The binder covers a surface of the bacterial toxin HigB-1 where the start of a helix meets neighbouring loops and strands. Proline, methionine, isoleucine and tryptophan side chains form a hydrophobic patch here, bordered by polar and positively charged residues. The binder is a minibinder of 91 residues.

Target sequence: MIGSFKEGETGSLCRFYQYDELSGDIPMMITRQLRRKLSILAAASSERSLFQPRSNNYERLSGVLEGWSSIRINIQWRLIFRWREGVAYDVYLDPHKY

Starting binder sequence: SSKEELLNEVLAEVRKLIEKQFKEGKIDYYEIYAEMMKRLKKLHKKGYTITKGEVNKLEDMANKIIAILFGDPNADEFADDDDDDDEPFFQ

Predicted starting complex, target first:
Amino acid sequence: MIGSFKEGETGSLCRFYQYDELSGDIPMMITRQLRRKLSILAAASSERSLFQPRSNNYERLSGVLEGWSSIRINIQWRLIFRWREGVAYDVYLDPHKY
Amino acid sequence: SSKEELLNEVLAEVRKLIEKQFKEGKIDYYEIYAEMMKRLKKLHKKGYTITKGEVNKLEDMANKIIAILFGDPNADEFADDDDDDDEPFFQ
């Protein structure tokens, strides 16, 4: 379940998720995959369910991002969030540098 | 040339751009999309109707090329579905 977005309800990711609103912050080529991954995150009730599909490459992050988790959109882009009690908080889109 | 052949030519040019980016060690999705749109707009100006489904298919094929070329083990994740959306993409 998605509880919040890092940039709030006026941020581009939340606007995209809620209203299908396009913006320059989100590449057009990834929007269909992004929606699929957001839907998976929204439907998830446990951390365990995020291991599937395997393409999510679910991981708990370490170091400066200790306490955060990620799932993949593609080789460059991922969703980063804090997972607590079945809910994803502070979800944001991250361009992992290739 | 049929519309199908012309769309395959668009993909071939987009592939060349992706290969150039690979040699440069980058993936610039904005640049790839812009190249695709530039070429599709040329076809539109010549009188071809480009459908939303055809754009979706080109995007999926481009994403698959990126995944394969960059060694993504999840390359099959990108749908190669026929999108039946016959609505015009351009006004």

Every structure and outcome below is a computational prediction of the interface, with no laboratory measurement behind it.

In the starting model, the binder's second helix lies across the patch. Its Y29 sits among target P27, M29, I30, Q76 and W77 and hydrogen-bonds to target N74, with binder Y30, I32 and Y33 alongside. On the third helix, D60 pairs with target R32, and N63 hydrogen-bonds to the backbone of target M29. A long acidic tail follows, in which D72 and E77 form salt bridges with target R72 and K37, respectively. Each mutant is built from and compared with the incumbent, the best design so far.

The first mutant adds G25D, E59N and D60E, which together are predicted to make binding weaker. Loop residue 25 gains a backbone hydrogen bond to target K97, and N59 settles against target M29. However, E60 only rests on target R32, where D60 formed a salt bridge, and binder N56 loses its backbone hydrogen bond to that arginine. Glutamate's extra carbon may misplace the charge, though its effect is not isolated. The starting design remains the incumbent.

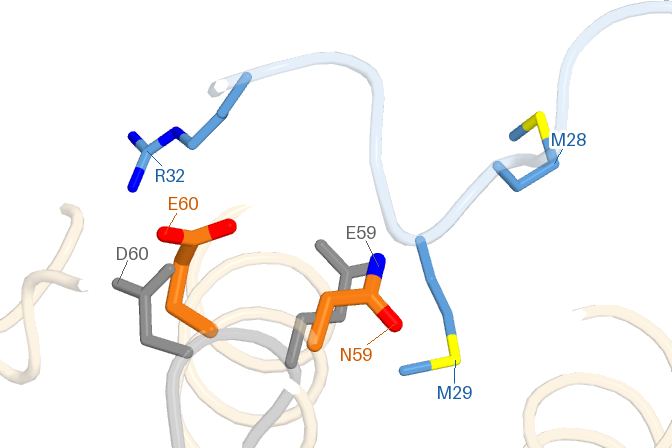
E59N and D60E near target M28, M29 and R32, with old side chains in gray, new ones in orange and target residues in blue. Throughout, dashed lines are the polar contacts of just the one model drawn; the text follows the consensus of the predictions, so the two can differ.

After I66T, N74Y and E77S, the binder is expected to hold the target about as tightly as the incumbent does. In the tail, S77 gives up the salt bridge to target K37 and the hydrogen bonds to Q33 and S55. Meanwhile Y74 spreads over target R54, S55 and R72 and hydrogen-bonds to the R54 backbone, which may compensate. Binder position 66 has little contact to lose. A tie leaves the incumbent in place.

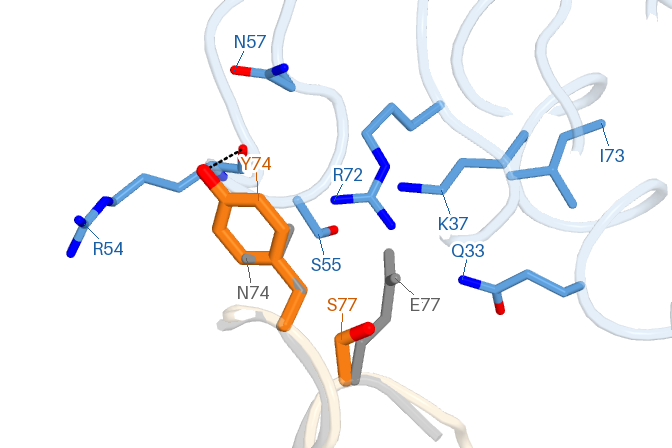
N74Y and E77S near target Q33, K37, R54, S55 and R72.

On this prediction, Y29K, I32W and N74H would make binding much weaker. The model finds no reliable placement for the binder, so new contacts cannot be read. Plausibly, a charged lysine suits the hydrophobic site of Y29 poorly, but tryptophan could also crowd target M29, on which I32 rests.

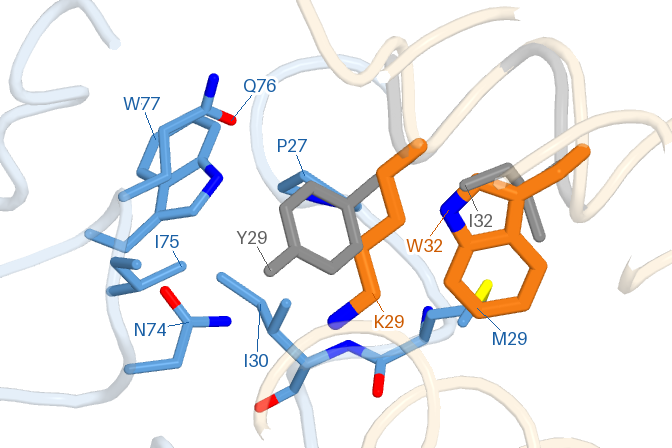
Y29K and I32W, laid onto the earlier design's pose, with target P27, M29, I30 and W77.

Carrying D72E and E77L, the binder forms a predicted interaction far weaker than the incumbent's. Both replacements alter tail residues that make salt bridges: one lengthens the acid facing target R72, and the other removes the charge facing K37. The complex is too uncertain to show which matters more.

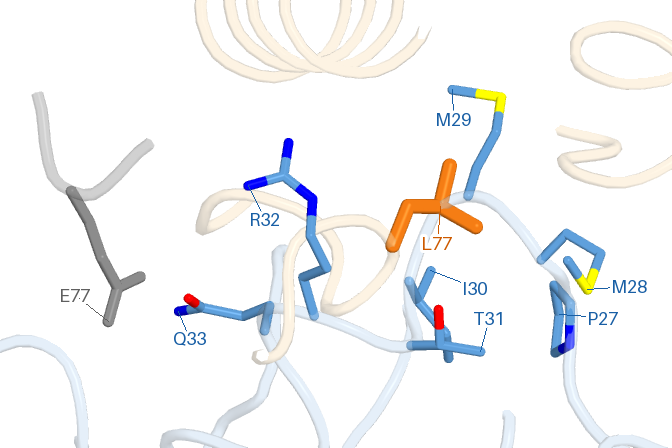
E77L, laid onto the earlier design's pose, with target P27 through Q33.

Adding I27R, N74Y and E77T should leave predicted binding about the same. In the loop before the second helix, R27 still hydrogen-bonds to target Q76 and trades contact with Y98 for I75. Binder T77 merely grazes target S55, while Y74 lies along R54, S55 and R72 and hydrogen-bonds to N57. Again, tyrosine's broad surface may offset the lost glutamate.

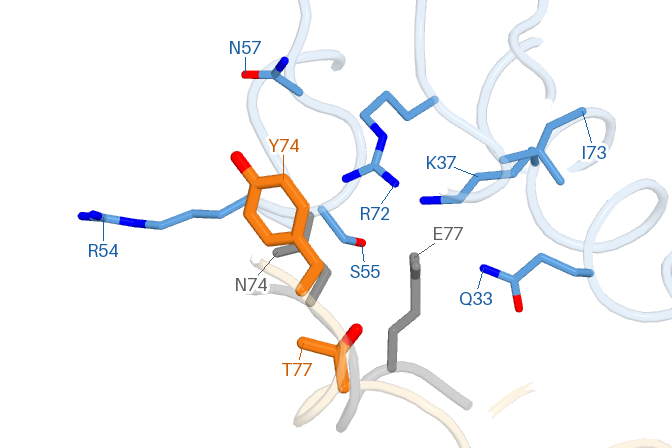
N74Y and E77T near target Q33, K37, R54, S55, N57 and R72.

After I27V and I32L, the modelled binder holds on about as tightly as the incumbent. V27 loses its packing against target Q76 and Y98 but keeps the backbone hydrogen bond to Q76, and L32 covers target M29 as isoleucine does. Both positions seem to accept a modest change in hydrophobic shape.

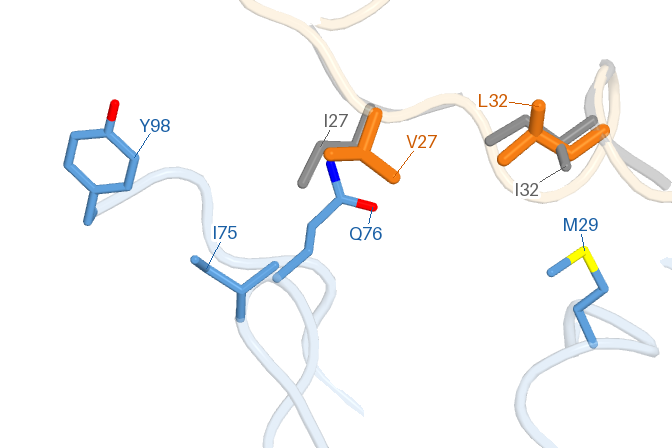
I27V and I32L with target M29, I75, Q76 and Y98.

According to the prediction, Y30F and Y33G would make binding stronger. Without its hydroxyl, residue 30 loses a hydrogen bond to the backbone of target G24, but its ring now meets D25 and W77 as well as I26 and P27. Glycine at 33 largely vacates target M28 and M29, which binder M37 and E59 respectively take up. The trimmed helix may seat better on the patch, even though binder E77 lets go of target Q33 and K37. Neither replacement can be credited alone, and both pass into the new incumbent.

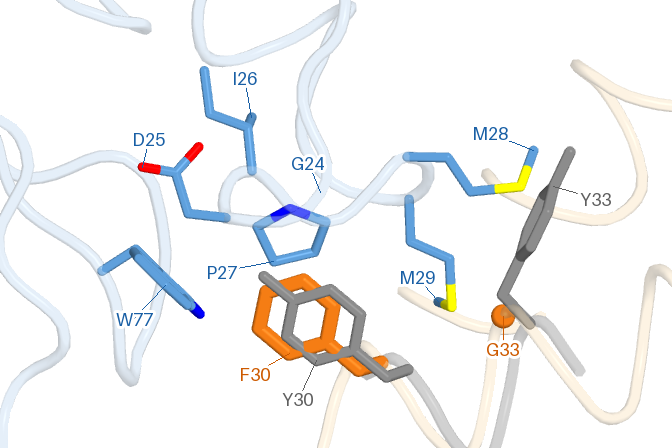
Y30F and Y33G with target G24 through M29 and W77.

With F70L and D82L, the computed interaction is weaker than that of the new incumbent. At the end of the third helix, residue 70 shifts from target Y98 to I75, and binder I27 loses its backbone hydrogen bond to target Q76. In the tail, leucine cannot keep the salt bridge that D82 makes with target R32. A new bridge from binder D60 to target R36 apparently does not repay these losses.

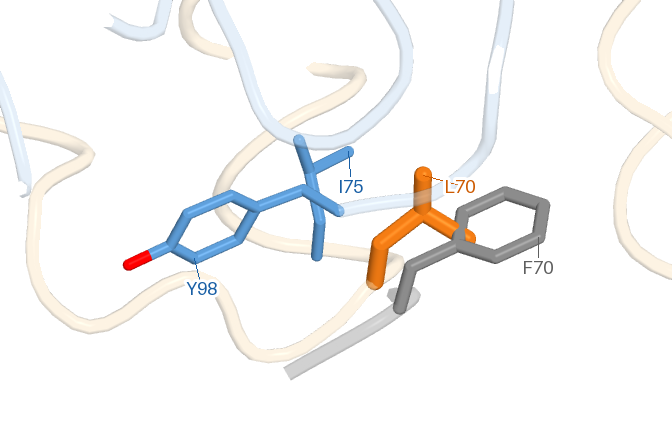
F70L with target I75 and Y98.

Adding Y29V and D83Q is expected to weaken binding greatly. The short valine still touches target P27 and W77 and gains a backbone hydrogen bond to Q76, but it no longer reaches M29, I30 or target N74. The site probably needs more volume than valine supplies. Binder Q83 also drops a salt bridge to target R32, which may add to the cost.

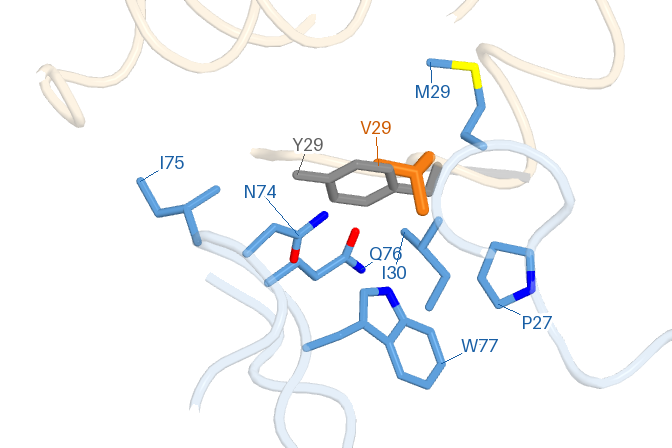
Y29V among target P27, M29, I30, N74, Q76 and W77.

After Y29N and D83E, the binder is predicted to hold on far more loosely than the incumbent. N29 hydrogen-bonds to target N74 and W77, and through its backbone to Q76, yet it packs against only P27 and I30. Binder E83 keeps its charge but loses the bridge to target R32. The result suggests that hydrogen bonds are a poor substitute for a ring here, perhaps because an amide must shed bound water to make them.

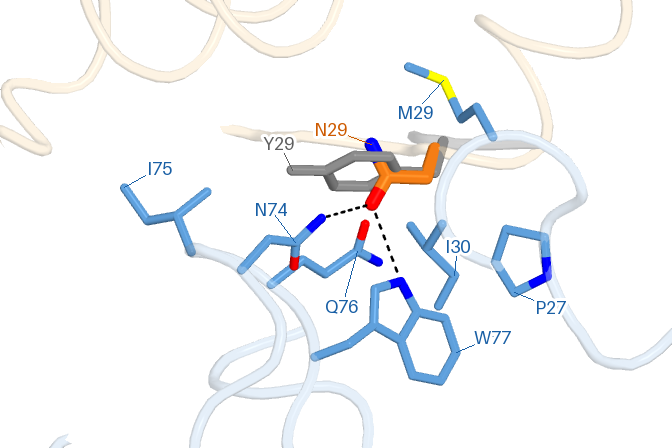
Y29N among target P27, M29, I30, N74, Q76 and W77.

On this prediction, G33T and M37W would weaken binding. Both lie on the second helix, where T33 only brushes target P27, M28 and M29, and W37 loses methionine's contact with M28. Binder F89 moves onto that target residue, while D82 loses its bridge to target R32. A rigid tryptophan may be unable to follow the surface as flexible methionine does.

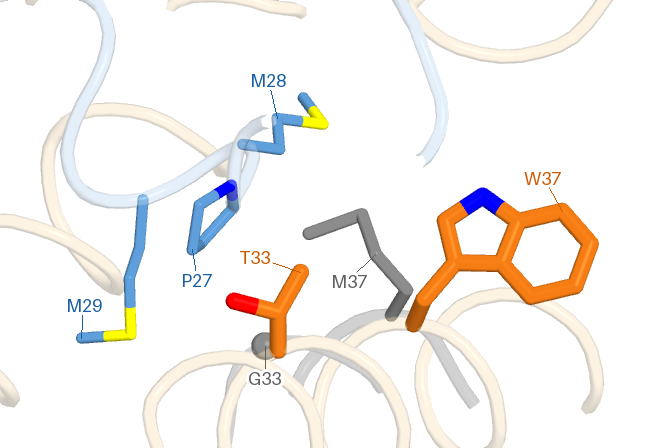
G33T and M37W beside target P27, M28 and M29.

Carrying Y29M and F70V, the binder makes a weaker modelled interaction than the incumbent. Its new methionine reaches target M29, N74 and Q76 but misses P27, I30 and W77, and V70 moves from target Y98 to I75. Hydrophobic character alone seems insufficient at binder position 29, since a slender chain covers less than a flat ring, although V70 may share the blame.

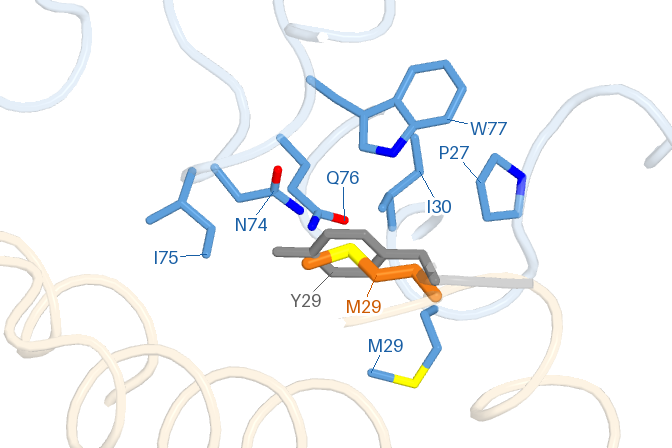
Y29M among target P27, M29, I30, N74, Q76 and W77.

Adding N63W, D72F and D80E should make predicted binding much weaker. In the incumbent, N63 hydrogen-bonds to the backbone of target M29, while D72 and D80 pair with target R72 and R36. The mutant has no dependable bound arrangement to inspect. Putting bulky rings in place of small polar anchors is a likely cause, but the contributions cannot be separated.

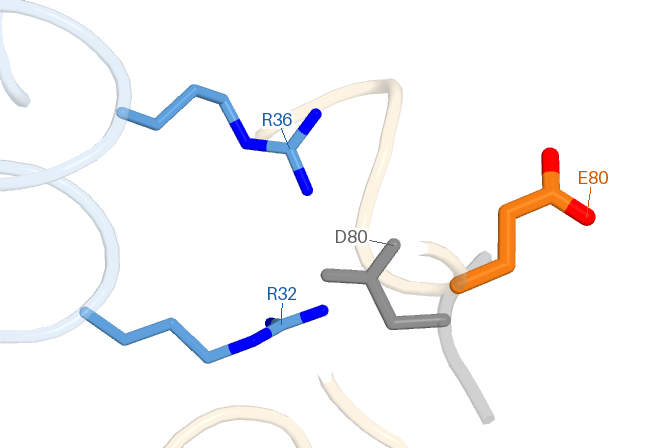
D80E with target R32 and R36.

After Y29F, E59I and F70H, the binder is predicted to grip the target more tightly than the incumbent does. F29 retains all of tyrosine's packing without the hydrogen bond to target N74, so the hydroxyl appears dispensable. On the third helix, I59 extends contact from target M29 to M28 and R32, plausibly because a hydrocarbon suits the methionines better than a carboxylate. H70 exchanges target Y98 for I75. The gain belongs to the set, and all three join Y30F and Y33G in the new incumbent.

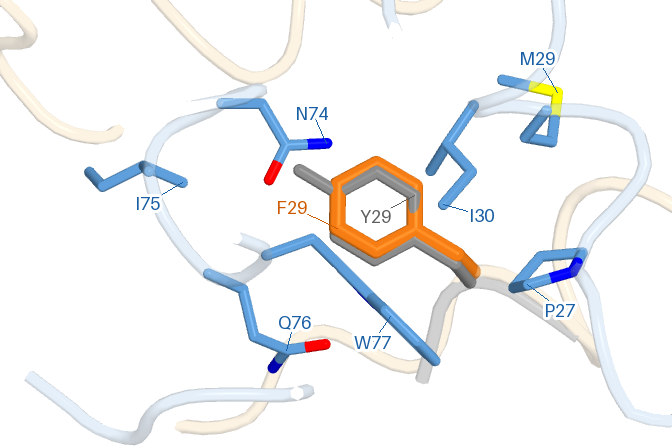
Y29F among target P27, M29, I30, N74, Q76 and W77.

By the model's estimate, N74D and D81E would make no real difference to binding. Binder D74 rests on target S55 just as asparagine does, and residue 81 has no lasting contact in either form. These tail replacements leave the interface nearly untouched and are not kept.

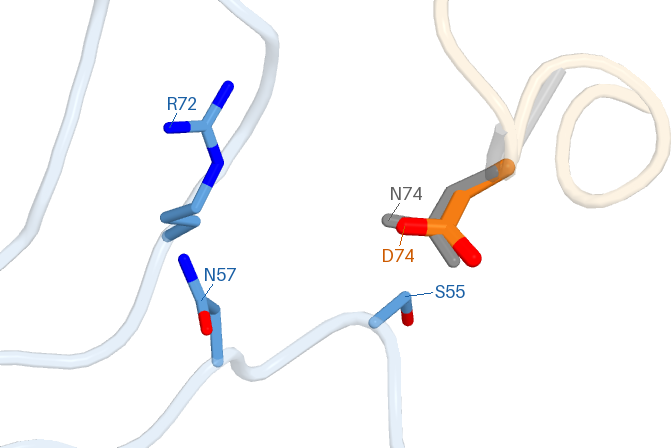
Binder N74D with target S55, N57 and R72.

With F30A, D72E and E77N, the predicted interaction is far weaker than the incumbent's. A30 retains target P27 but loses D25, I26 and W77, and its neighbour F29 slips off P27. Binder E72 preserves the bridge to target R72, whereas N77 loses the hydrogen bonds to target Q33 and S55. The missing ring is a natural suspect, although the earlier mutant altered at 72 and 77 also fares very badly.

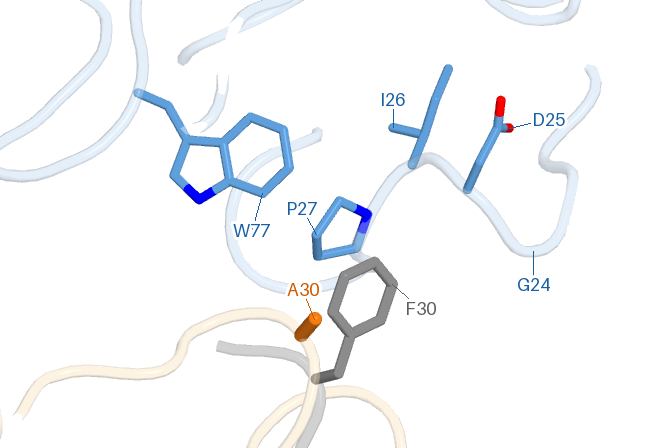
F30A with target G24, D25, I26, P27 and W77.

Adding A62G and N74D is expected to leave binding essentially unchanged. Residue 62, on the third helix, only skims target M29 either way. This time D74 forms a salt bridge with target R54, yet no benefit follows. An exposed ion pair may be worth little, or glycine may destabilize the helix; the contacts do not settle it.

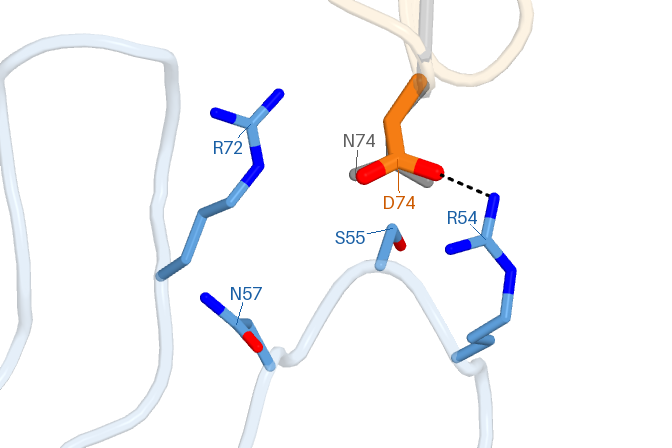
Binder N74D with target R54, S55, N57 and R72.

After F30W and G33A, the modelled binder holds the target more loosely than the incumbent does. W30 lies along target G24 through P27 but loses W77, while A33 gains contact with target M28. The larger ring may not fit where phenylalanine reaches W77, or the added methyl at 33 may hold the helix slightly away.

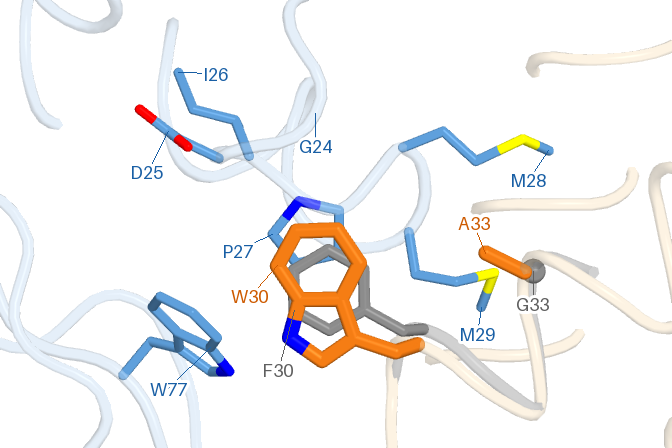
F30W and G33A with target G24 through M29 and W77.

On this prediction, D80G and D85N would leave binding much as it is. Neither tail position keeps a steady hold on the target before or after replacement, so these particular charges appear to contribute little in this design. The incumbent stays.

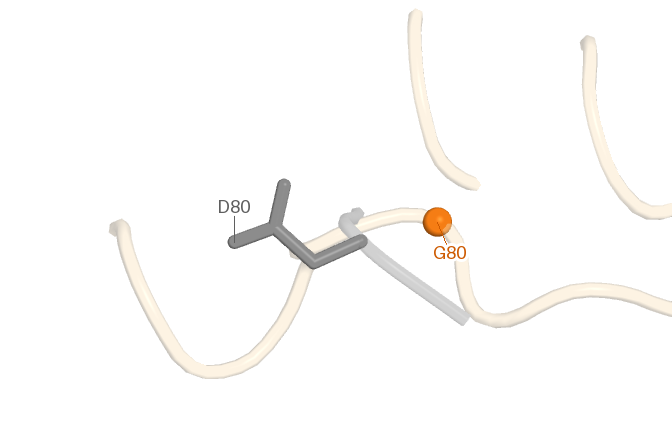
D80G, with no target residue close enough to be drawn.

The best design overall carries Y29F, Y30F, Y33G, E59I and F70H. Its interface is modelled with confidence, and it is predicted to bind more tightly than the starting design.

Final binder sequence: SSKEELLNEVLAEVRKLIEKQFKEGKIDFFEIGAEMMKRLKKLHKKGYTITKGEVNKLIDMANKIIAILHGDPNADEFADDDDDDDEPFFQ

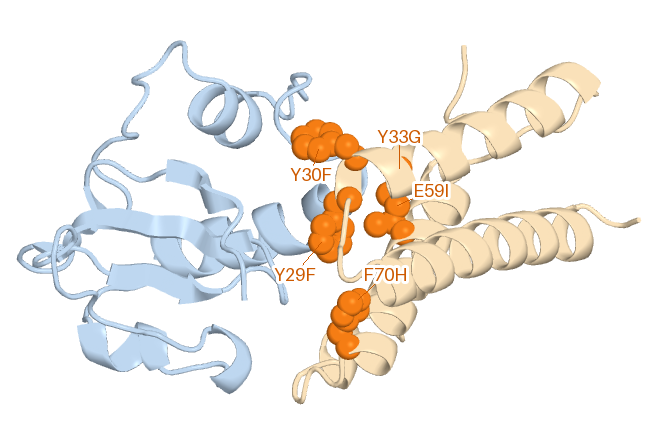
The whole final complex, with the target in pale blue, the binder in pale orange and side chains that differ from the start as orange spheres.

Against HigB-1, the predictions favor adjacent aromatic rings at binder positions 29 and 30, covering the patch around target P27, M29 and W77. Phenylalanine serves at both, and the tyrosine hydroxyls appear unnecessary. Around them, the favored design has glycine at 33, with hydrophobic I32, M37 and I59 against target M28 and M29. Its polar anchors are the I27 backbone to target Q76, N63 to the target M29 backbone, and acids at 60, 72 and 83 facing target R32, R36 and R72. Binder position 74 and tail residues out of contact leave more freedom.

The predictions disfavor mutants with a non-aromatic residue at 29, alanine or tryptophan at 30, or tryptophan at 37 or 63. They also disfavor those that replace the aspartates at 60, 72 or 83, even with glutamate. Because every mutant combines replacements, each of these preferences is an inference, with the broadest support for a ring at position 29.